A methionine on an exposed helix marked the binding site on the target, a restriction system protein from Acidiphilium rubrum. Glycines and alanines surrounded it, with a strand edge and several charged residues nearby. The binder was an antibody Fv, and both its variable domains initially touched this methionine. All structures and binding outcomes described here were predictions, with no experimental measurements behind them.

Target sequence: MSGPGVARRRAGNCGMLLAGRGWSVQATRTTGDYGADIVAERDGVRLVVQCKRWSNAAGVTAVQEAHAAIAFYGAHRAAVMATSGFTRAAEALAGTTGTALIVPGRHDLDRVLGQ

Starting Fv: VH: QVQLVQSGAEVKKPGSSVKVSCKASGGSFSSKLFGWVRQAPGQGLEWVGSVVPIFDVANYARKFQGRVTITADKSSNIAYMELTSLRFEDTAVYYCARSERLRRRSGSSSGGGPFGVWGQGTTVTVSS VL: QSALTQPPSASGSPGQSVTISCTGTYNDVGREIYFSWYQQHAGKVPKLMIFEDSNRPSGVPDRFSGSKSGNTASLTVSGLQAEDEADYYCSSKDNFNNDVVFGGGTKLTVL

Here is the predicted structure of the unmutated complex.
């Protein structure tokens, strides 16, 4: 069962988490559109977020896509939310690009995104 | 700044349904989290569920799963809570509230998103 | 999921301090739990008094303070005044399923 409704529900769960932490959230027109599922704003900071609900750890490609989305959406920072965590290569790239890596329920979003 | 105005009181029979509305004005609607909280007479506050209108995705308290539907109409800035199969125990004041971003005394942003703006409440009475 | 336990009542005389506790079930290691406190006068809507354990919204007097140790949050009302007589609710949010939990409430009486 793939389609816009299913993709919207995936992004919606990530958006709910961000909104619960005080971010104003918007969906991209198409899930994964130009490397982001969500555009979020808080205190004048614009964040682009890619949501991954994979059985395996998110790899470097997710970080590359989210980082590239910064320019398209005029954002200040990118984040990847992945339920199964991140590969070491993804972590290394995120460190270089300043991309936030979030495992839902494991990270304090304010600490990770507010610094 | 944002104001939440709820629909009027309802008197319902057991087994029926009620749909309460919450209109937001003077502030953002679609991008924010709205919660529903109820309070039975002489009792405490109880969370029913929440919605983020732009995604139309709701989260429900376990006890209401299957009987409650929370939705939002982005074009009118109205959130709805519908509760079905009403029981006598569902008699309560039902509040809508918006999750708020607040500034800490240190000047940094809030992360918790507490319910900072509340509607006036809607009394739902279930009686035979 | 998590339940929040508050004493059903508390009391103090004008000018004294009263502390209301709120104890939750311990969650997963590394999980941040943020507590909020709400005040409700009889017949009125709830008002946020403390967010993120210890922060006051604009307009809340500094005699209201919050703290947290482990899974227990505390609300302290110092310099107690007659208008502080109200019900007080703690609240937390479960990050794993986005559930919101309220404590059972504490009726604060000013003697």
């Amino acid at each position: 069962m793939s389609g816009p409704g299913v993709a919207r529900r995936r992004a919606g769960n990530c958006g709910m988490l961000l909104a619960g932490r005080g971010w104003s959230v918007q969906a991209t027109r198409t899930t994964g559109d130009y490397g982001a599922d969500i555009v979020a704003e808080r205190d004048g900071v614009r964040l682009v977020v890619q949501c991954k609900r994979w059985s395996n750890a998110a790899g470097v490609t997710a970080v590359q896509e989210a980082h590239a989305a910064i320019a398209f959406y005029g954002a200040h920072r990118a984040a990847v939310m992945a339920t199964s965590g991140f590969t070491r290569a993804a972590e290394a790239l995120a460190g270089t690009t300043g991309t936030a890596l979030i495992v839902p329920g494991r990270h304090d979003l304010d600490r990770v995104l507010g610094q | 700044q944002v104001q939440l105005v709820q629909s009027g009181a309802e008197v319902k029979k057991p087994g029926s349904s009620v749909k309460v509305s919450c209109k937001a004005s003077g502030g953002s609607f679609s991008s924010k989290l709205f919660g529903w909280v109820r309070q039975a007479p002489g009792q405490g506050l109880e969370w029913v569920g929440s919605v983020v209108p732009i995604f139309d995705v709701a989260n429900y308290a376990r006890k209401f799963q299957g009987r409650v539907t929370i939705t939002a109409d982005k074009s009118s800035n109205i959130a709805y809570m519908e509760l079905t199969s009403l029981r006598f125990e569902d008699t309560a004041v039902y509040y809508c509230a918006r999750s708020e971003r607040l500034r800490r005394r240190s000047g940094s942003s809030s992360g918790g998103g507490p319910f900072g703006v509340w509607g006036q409440g809607t009394t739902v009475t279930v009686s035979s | 999921q998590s339940a929040l336990t508050q004493p059903p009542s508390a009391s103090g005389s004008p000018g004294q301090s009263v502390t209301i506790s709120c104890t939750g079930t311990y969650n997963d290691v590394g999980r941040e739990i943020y507590f909020s406190w709400y005040q409700q006068h009889a017949g009125k809507v709830p008002k946020l008094m403390i967010f993120e354990d210890s922060n006051r919204p604009s307009g809340v007097p500094d005699r209201f303070s919050g703290s947290k140790s482990g899974n227990t949050a505390s609300l302290t009302v110092s310099g107690l005044q007659a208008e502080d007589e109200a019900d007080y609710y703690c609240s937390s949010k479960d990050n794993f399923n986005n559930d919101v939990v309220f404590g059972g409430g504490t009726k604060l009486t000013v003697l």

Residues were numbered sequentially along each chain, not by an antibody scheme. Each variant was built on and compared with the reference, the best design up to that point.

## Variant 1

Light-chain N95L replaced a CDR-L3 asparagine that hydrogen-bonded to target Arg21. The predicted verdict was an impaired binder, and the starting design remained the reference. No reliable pose emerged, but a leucine side chain cannot make that hydrogen bond, which may explain the loss.

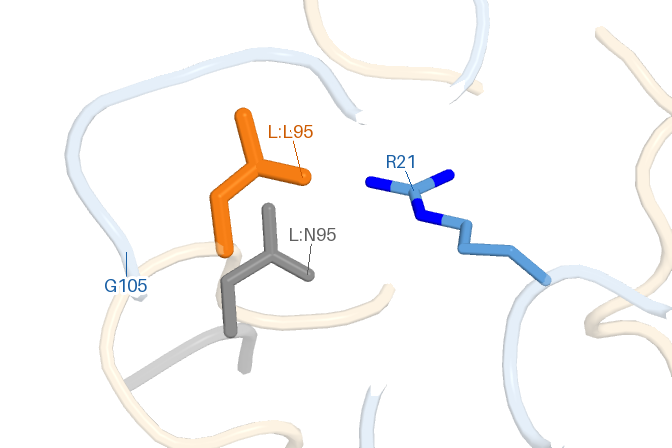
Light-chain N95L beside target Arg21 and Gly105, with the old side chain in gray, the new one in orange and target residues in blue. Throughout, dashed lines are the polar contacts of just the one model drawn; the discussion ignores those that don't recur across predictions.

## Variant 2

Light-chain E32K+F96Q altered CDR-L1 Glu32, which formed a salt bridge with target Arg111 but lay near the like-charged Asp108, and CDR-L3 Phe96, which rested on target Gly105. The pair was predicted to leave the Fv binding more tightly, and it was carried forward. Lys32 now lay against target Asp108, Gln96 still covered Gly105, and hydrogen bonding to target Asp43 passed from heavy-chain Ser109 to Ser110. Relief of charge repulsion plausibly helped, although neither substitution was tested alone.

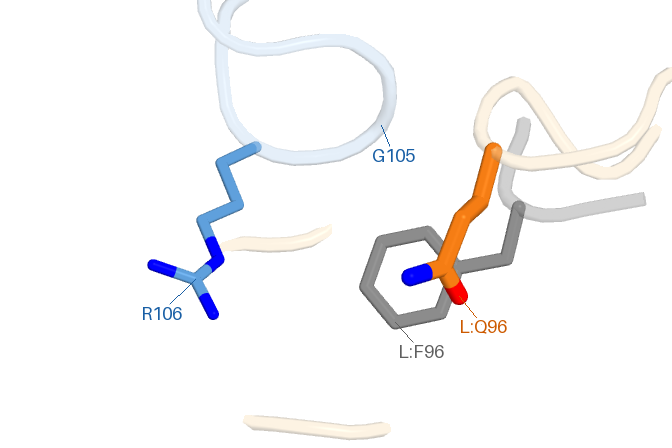
Light-chain F96Q beside target Gly105 and Arg106.

## Variant 3

Heavy-chain F55S+R104L changed CDR-H2 Phe55, seated on target Ala11, Gly12, Gly15, Val25, Ala27 and Ile38, and CDR-H3 Arg104, which paired with target Asp110 close to Arg21 and Arg42. This variant was computed to bind far less tightly than the reference. Its placement was uncertain, but losing a broad nonpolar contact and a salt bridge probably outweighed any relief of repulsion between arginines.

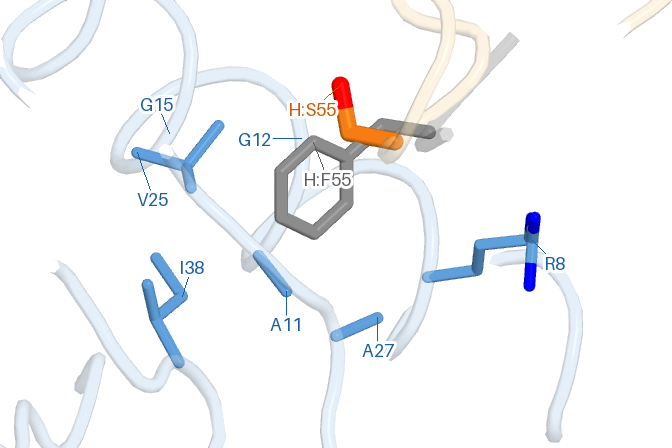
Heavy-chain F55S, overlaid on the reference pose, near target Ala11, Gly12, Val25 and Ile38.

## Variant 4

Heavy-chain G111K + light-chain K93I replaced a CDR-H3 glycine that grazed target Arg21 and Gly22 and a CDR-L3 lysine that grazed target Gly20. Bearing these substitutions, the Fv was expected to bind less strongly. The new contacts could not be assigned, though a lysine may have been poorly suited to a spot so near target Arg21.

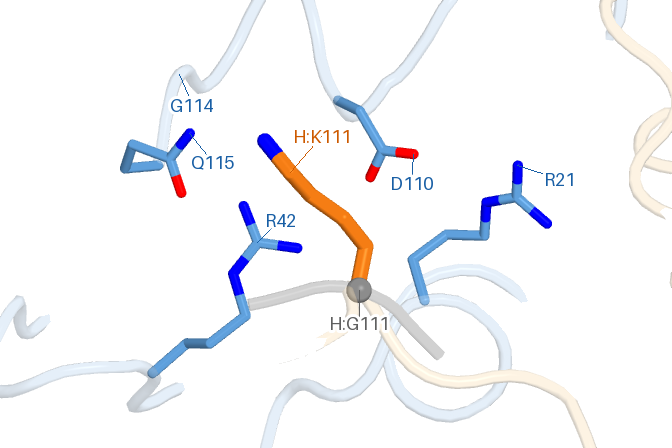
Heavy-chain G111K near target Arg21, Arg42 and Asp110.

## Variant 5

Heavy-chain S109R + light-chain Q96K changed a CDR-H3 serine in slight contact with target Asp43 and Gln115, and the glutamine lying on target Gly105. In their presence, modelled binding appeared greatly diminished. No dependable structure resulted. Two added positive charges may have been unfavorable at a site already rich in arginine.

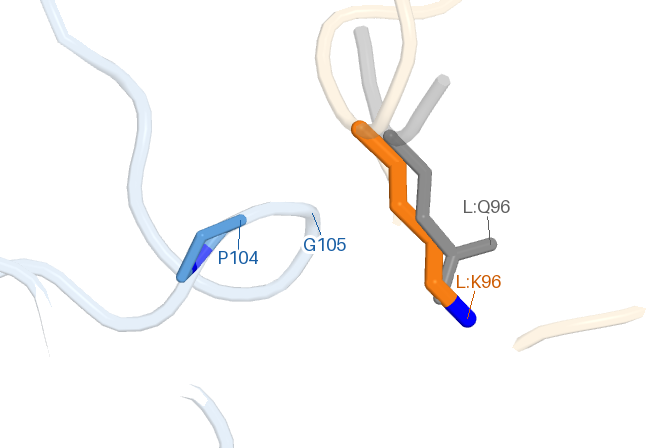
Light-chain Q96K beside target Pro104 and Gly105.

## Variant 6

Heavy-chain S30I+S110N altered CDR-H1 Ser30, which brushed target Gln26, and CDR-H3 Ser110, which made backbone hydrogen bonds with target Arg42 and Asp43 and a further bond to Asp43. The computed verdict was a severely impaired binder. The pose was unresolved. The longer asparagine possibly disrupted this compact network, but the isoleucine could also have contributed.

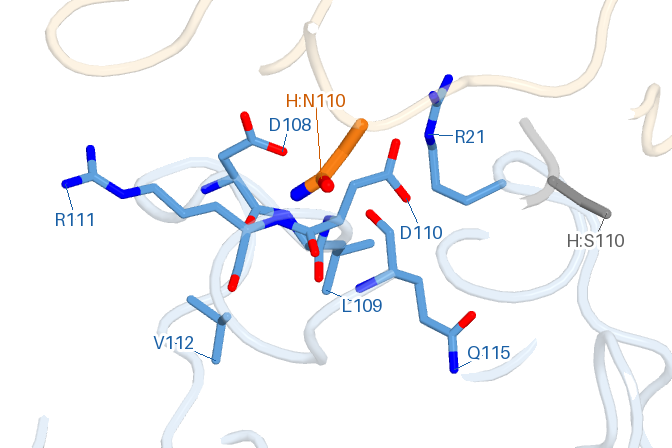
Heavy-chain S110N, overlaid on the reference pose, near target Arg21, Asp110 and Gln115.

## Variant 7

Heavy-chain S31W+F55V replaced CDR-H1 Ser31, which lay against target Ser24 and Val25 and bonded backbone to backbone with Val25, along with Phe55 on the target's nonpolar patch. The pair was predicted to leave the Fv binding much less tightly. No trustworthy contacts were obtained. Tryptophan may have crowded the strand edge, while valine was probably too short to span the patch.

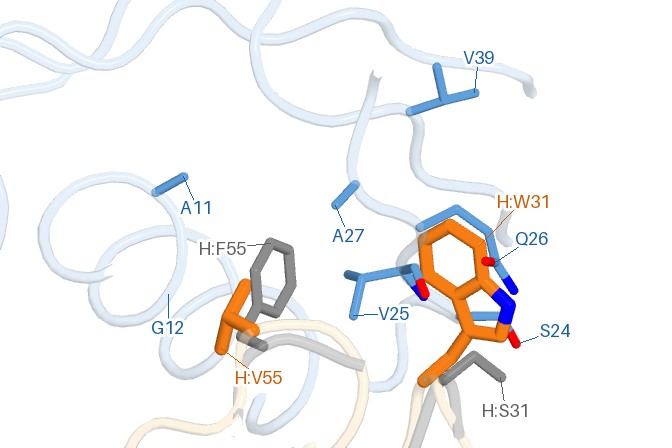
Heavy-chain S31W+F55V, overlaid on the reference pose, near target Gly12, Ser24, Val25 and Ala27.

## Variant 8

Heavy-chain G112P + light-chain N95S changed a CDR-H3 glycine whose backbone bonded to target Arg21, and an asparagine that by now only skimmed target Leu17 and Gly105. This variant was modelled as binding far less tightly than the reference. It could not be placed reliably, but proline restricts the backbone and lacks an amide hydrogen, so it may have distorted the loop.

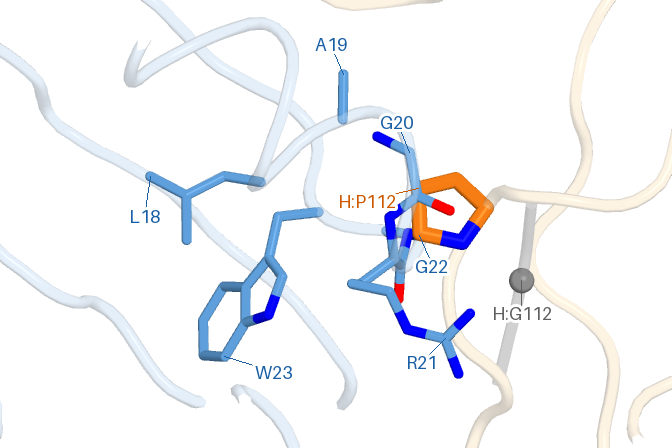
Heavy-chain G112P, overlaid on the reference pose, near target Gly20, Arg21 and Gly22.

## Variant 9

Heavy-chain R103M removed the charge from a CDR-H3 residue in marginal contact with target Asp43. Bearing this substitution, the Fv was predicted to bind much less strongly. No clear pose emerged, and so slight a contact did not explain the result. The arginine may have supported the loop's shape or supplied longer-range attraction.

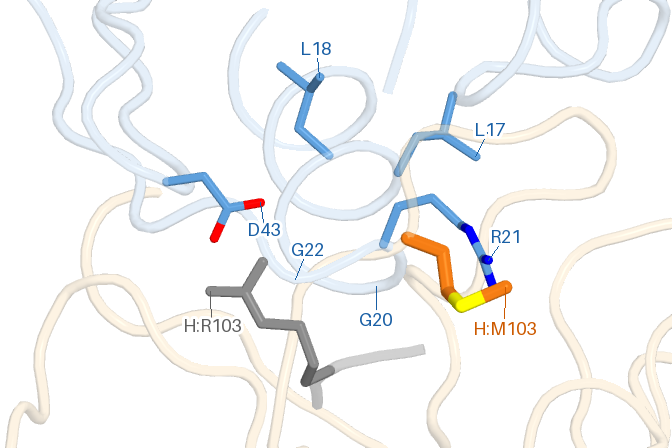
Heavy-chain R103M, overlaid on the reference pose, near target Arg21, Gly22 and Asp43.

## Variant 10

Heavy-chain S99L + light-chain N98F enlarged a CDR-H3 serine that just reached target Ala19 and Gly20, and a CDR-L3 asparagine set against target Met16 and Leu17. With both present, computed binding appeared diminished. The arrangement was uncertain, though there may have been too little room beside the helix for the added bulk.

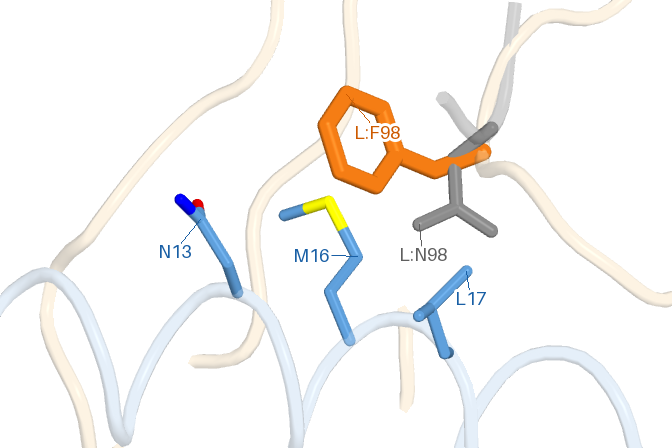
Light-chain N98F beside target Asn13, Met16 and Leu17.

## Variant 11

Light-chain K93Q+Q96F neutralized the lysine grazing target Gly20 and returned the residue on target Gly105 to its original phenylalanine. The predicted verdict was a greatly improved binder, which succeeded variant 2 as the reference. Gln93 still only grazed target Gly20, whereas Phe96 covered target Pro104 and Gly105 and made a backbone hydrogen bond to target Asn13. Heavy-chain Leu33 regained target Ala19, and light-chain Glu52 and Asn95 settled against target Arg21 and Gly105, respectively. An aromatic ring plausibly suited the proline–glycine loop, and less positive charge may have suited the surroundings of Arg21, but the two effects were not separated.

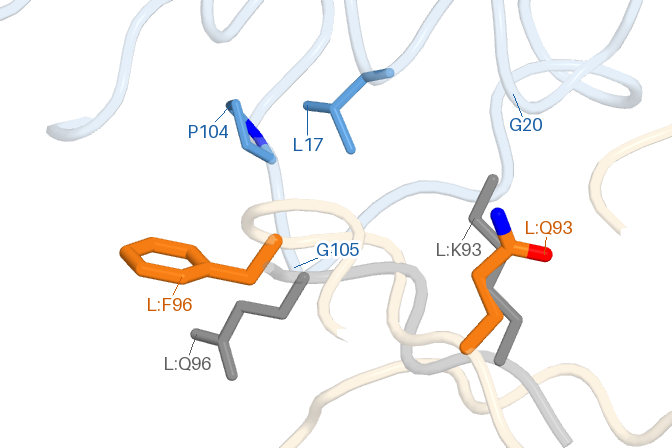
Light-chain K93Q+Q96F near target Leu17, Gly20, Pro104 and Gly105.

## Variant 12

Heavy-chain A58Y+R101Y replaced CDR-H2 Ala58, which had no consistent target contact, and CDR-H3 Arg101, which leaned on target Gly22 and Arg42 and formed a salt bridge with Asp43. The pair was expected to leave the Fv binding far less tightly. No reliable complex was obtained. Loss of the salt bridge was a likely cause, although added bulk at heavy-chain position 58 could not be excluded.

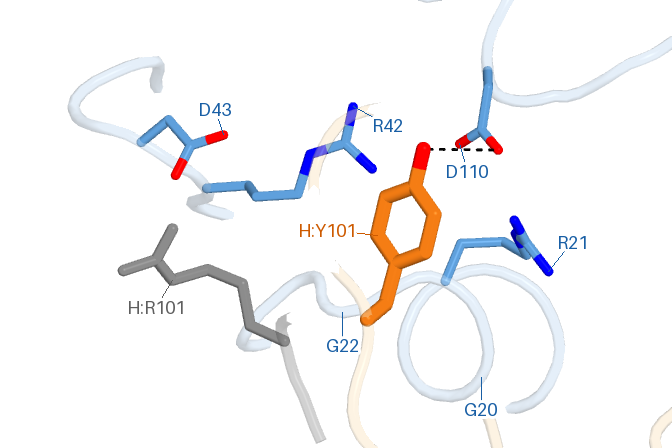
Heavy-chain R101Y near target Gly22, Arg42 and Asp43.

## Variant 13

Heavy-chain S31P+L33I altered two CDR-H1 residues, the serine bonded to the backbone of target Val25 and a leucine resting on target Met16 and Ala19. This variant was computed to bind much less tightly than the reference. Its contacts remained undefined. Proline may have disturbed the backbone pairing, and the β-branched isoleucine may have fitted the helix surface less well.

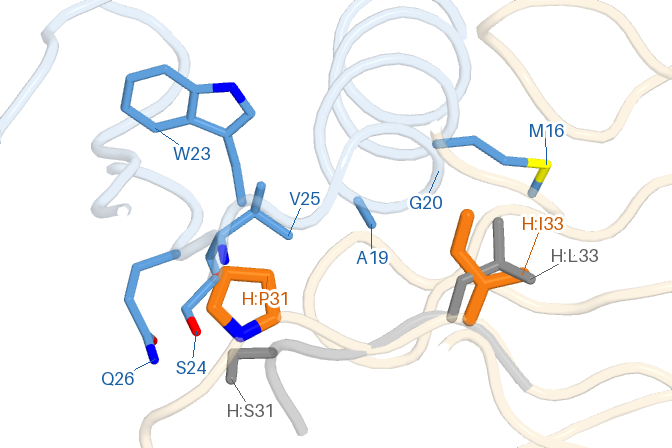
Heavy-chain S31P+L33I, overlaid on the reference pose, near target Met16, Ala19, Ser24 and Val25.

## Variant 14

Heavy-chain S31L+F55L put leucines in place of the serine at target Ser24 and Val25 and the phenylalanine on the nonpolar patch, which now also reached target Arg8. Bearing both, the Fv was predicted to bind far less strongly. The pose was again uncertain. Hydrophobicity alone seemed insufficient, perhaps because the strand edge needed a small residue, the patch needed a flat ring, or both.

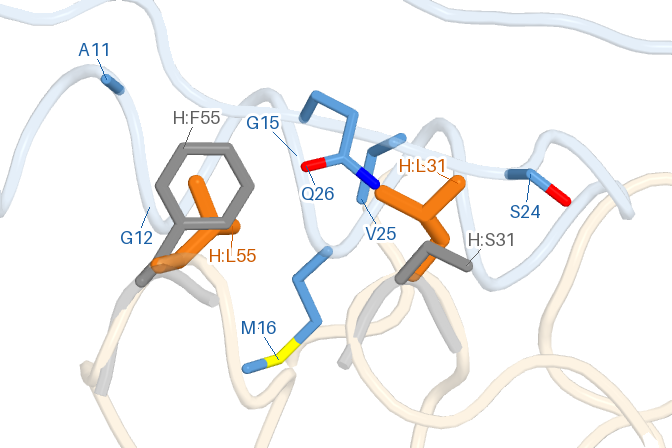
Heavy-chain S31L+F55L, overlaid on the reference pose, near target Gly12, Gly15, Ser24 and Val25.

## Variant 15

Heavy-chain G113S added a side chain to a CDR-H3 glycine that bonded backbone to backbone with target Gly20. In its presence, predicted binding appeared sharply diminished. Ser113 kept that bond and also pressed against Gly20. Among other shifts, heavy-chain Ser110 lost its backbone bond to target Asp43, and light-chain Lys32 approached the like-charged target Arg111. Even a small side chain may therefore have displaced the loop, although the contacts only partly explained so large a loss.

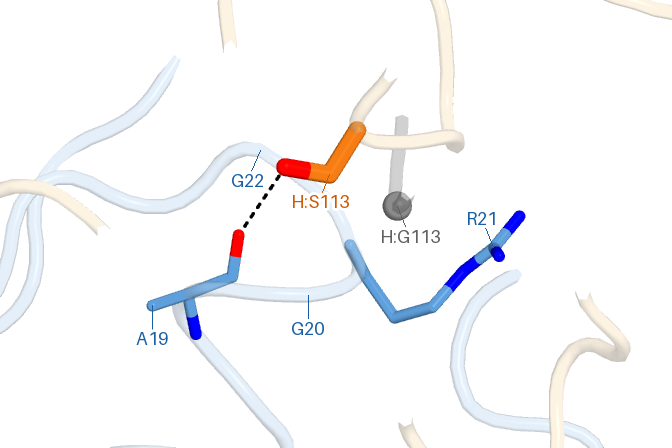
Heavy-chain G113S beside target Ala19, Gly20, Arg21 and Gly22.

## Variant 16

Heavy-chain V52L lengthened a CDR-H2 valine that touched only target Met16. The computed verdict was an improved binder, and it became the reference. Leu52 reached target Gly15 and Val25 as well as Met16. Heavy-chain Phe55 gave up Gly15 and Val25, and light-chain Asn98 no longer packed against Met16, but heavy-chain Ile54 gained target Ala27 and heavy-chain Val57 gained target Arg8 and Gly12. The extra carbon probably filled the space between helix and strand more completely.

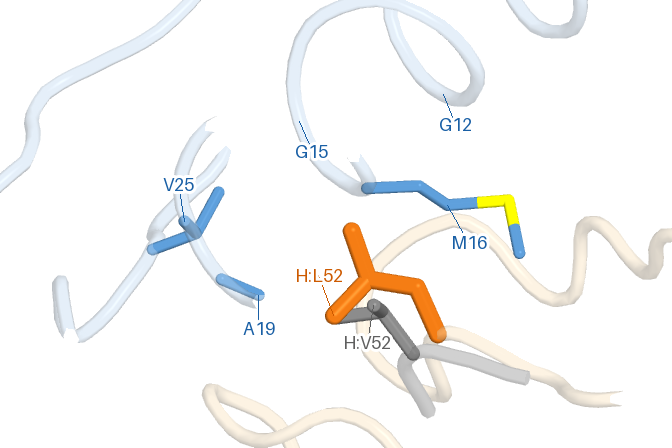
Heavy-chain V52L near target Gly15, Met16 and Val25.

## Variant 17

Heavy-chain F55I+S110P replaced the ring lying on target Arg8, Ala11, Gly12, Ala27 and Ile38, and the serine bonded to target Arg42 and Asp43. The pair was predicted to leave the Fv binding far less tightly. No dependable pose resulted. Isoleucine probably covered less of the patch, while proline offered neither a hydroxyl nor an amide hydrogen for bonding.

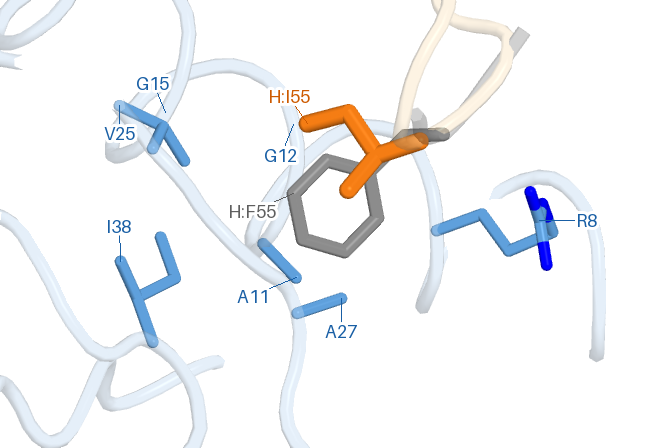
Heavy-chain F55I near target Arg8, Ala11, Gly12, Ala27 and Ile38.

## Final design and target preferences

Variant 16 was the best design overall. It carried heavy-chain V52L and light-chain E32K+K93Q, had a confidently modelled interface, and was predicted to bind far better than the starting Fv.

Final Fv: VH: QVQLVQSGAEVKKPGSSVKVSCKASGGSFSSKLFGWVRQAPGQGLEWVGSVLPIFDVANYARKFQGRVTITADKSSNIAYMELTSLRFEDTAVYYCARSERLRRRSGSSSGGGPFGVWGQGTTVTVSS VL: QSALTQPPSASGSPGQSVTISCTGTYNDVGRKIYFSWYQQHAGKVPKLMIFEDSNRPSGVPDRFSGSKSGNTASLTVSGLQAEDEADYYCSSQDNFNNDVVFGGGTKLTVL

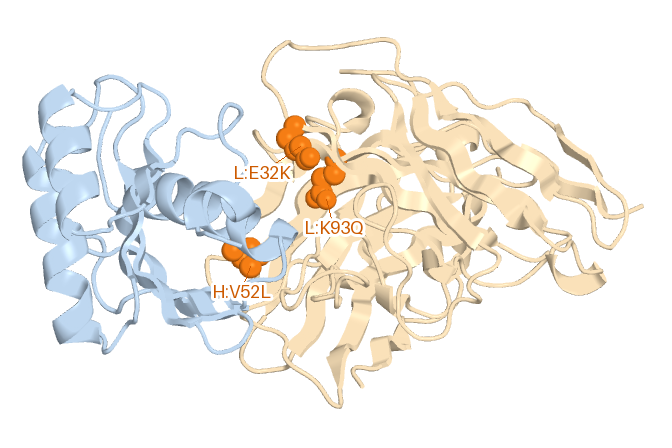
The final complex, with the target in pale blue, the binder in pale orange and side chains that differ from the start as orange spheres.

On the helix and strand around target Met16, the predictions favored close nonpolar packing by heavy-chain Leu33, Leu52, Ile54, Val57 and the aromatic Phe55, with the small heavy-chain Ser31 pairing with the backbone of target Val25. In CDR-H3 they favored Arg101 and Arg104 opposite target Asp43 and Asp110, Ser110 for hydrogen bonding, a retained Arg103, and glycines at 112 and 113 to bring the backbone against target Arg21 and Gly20. In the light chain they favored Asn95 and Phe96 on the target's Gly105 loop, together with Lys32 and a neutral Gln93.

The predictions disfavored prolines in the contacting heavy-chain loops, bulky replacements for small residues close to the target, loss of the heavy-chain Phe55 ring, and added positive charge in CDR-H3. Most of these preferences were inferred from paired substitutions. The firmest, each isolated by a single change, were for leucine over valine at heavy-chain 52 and for keeping heavy-chain Arg103, heavy-chain Gly113 and light-chain Asn95.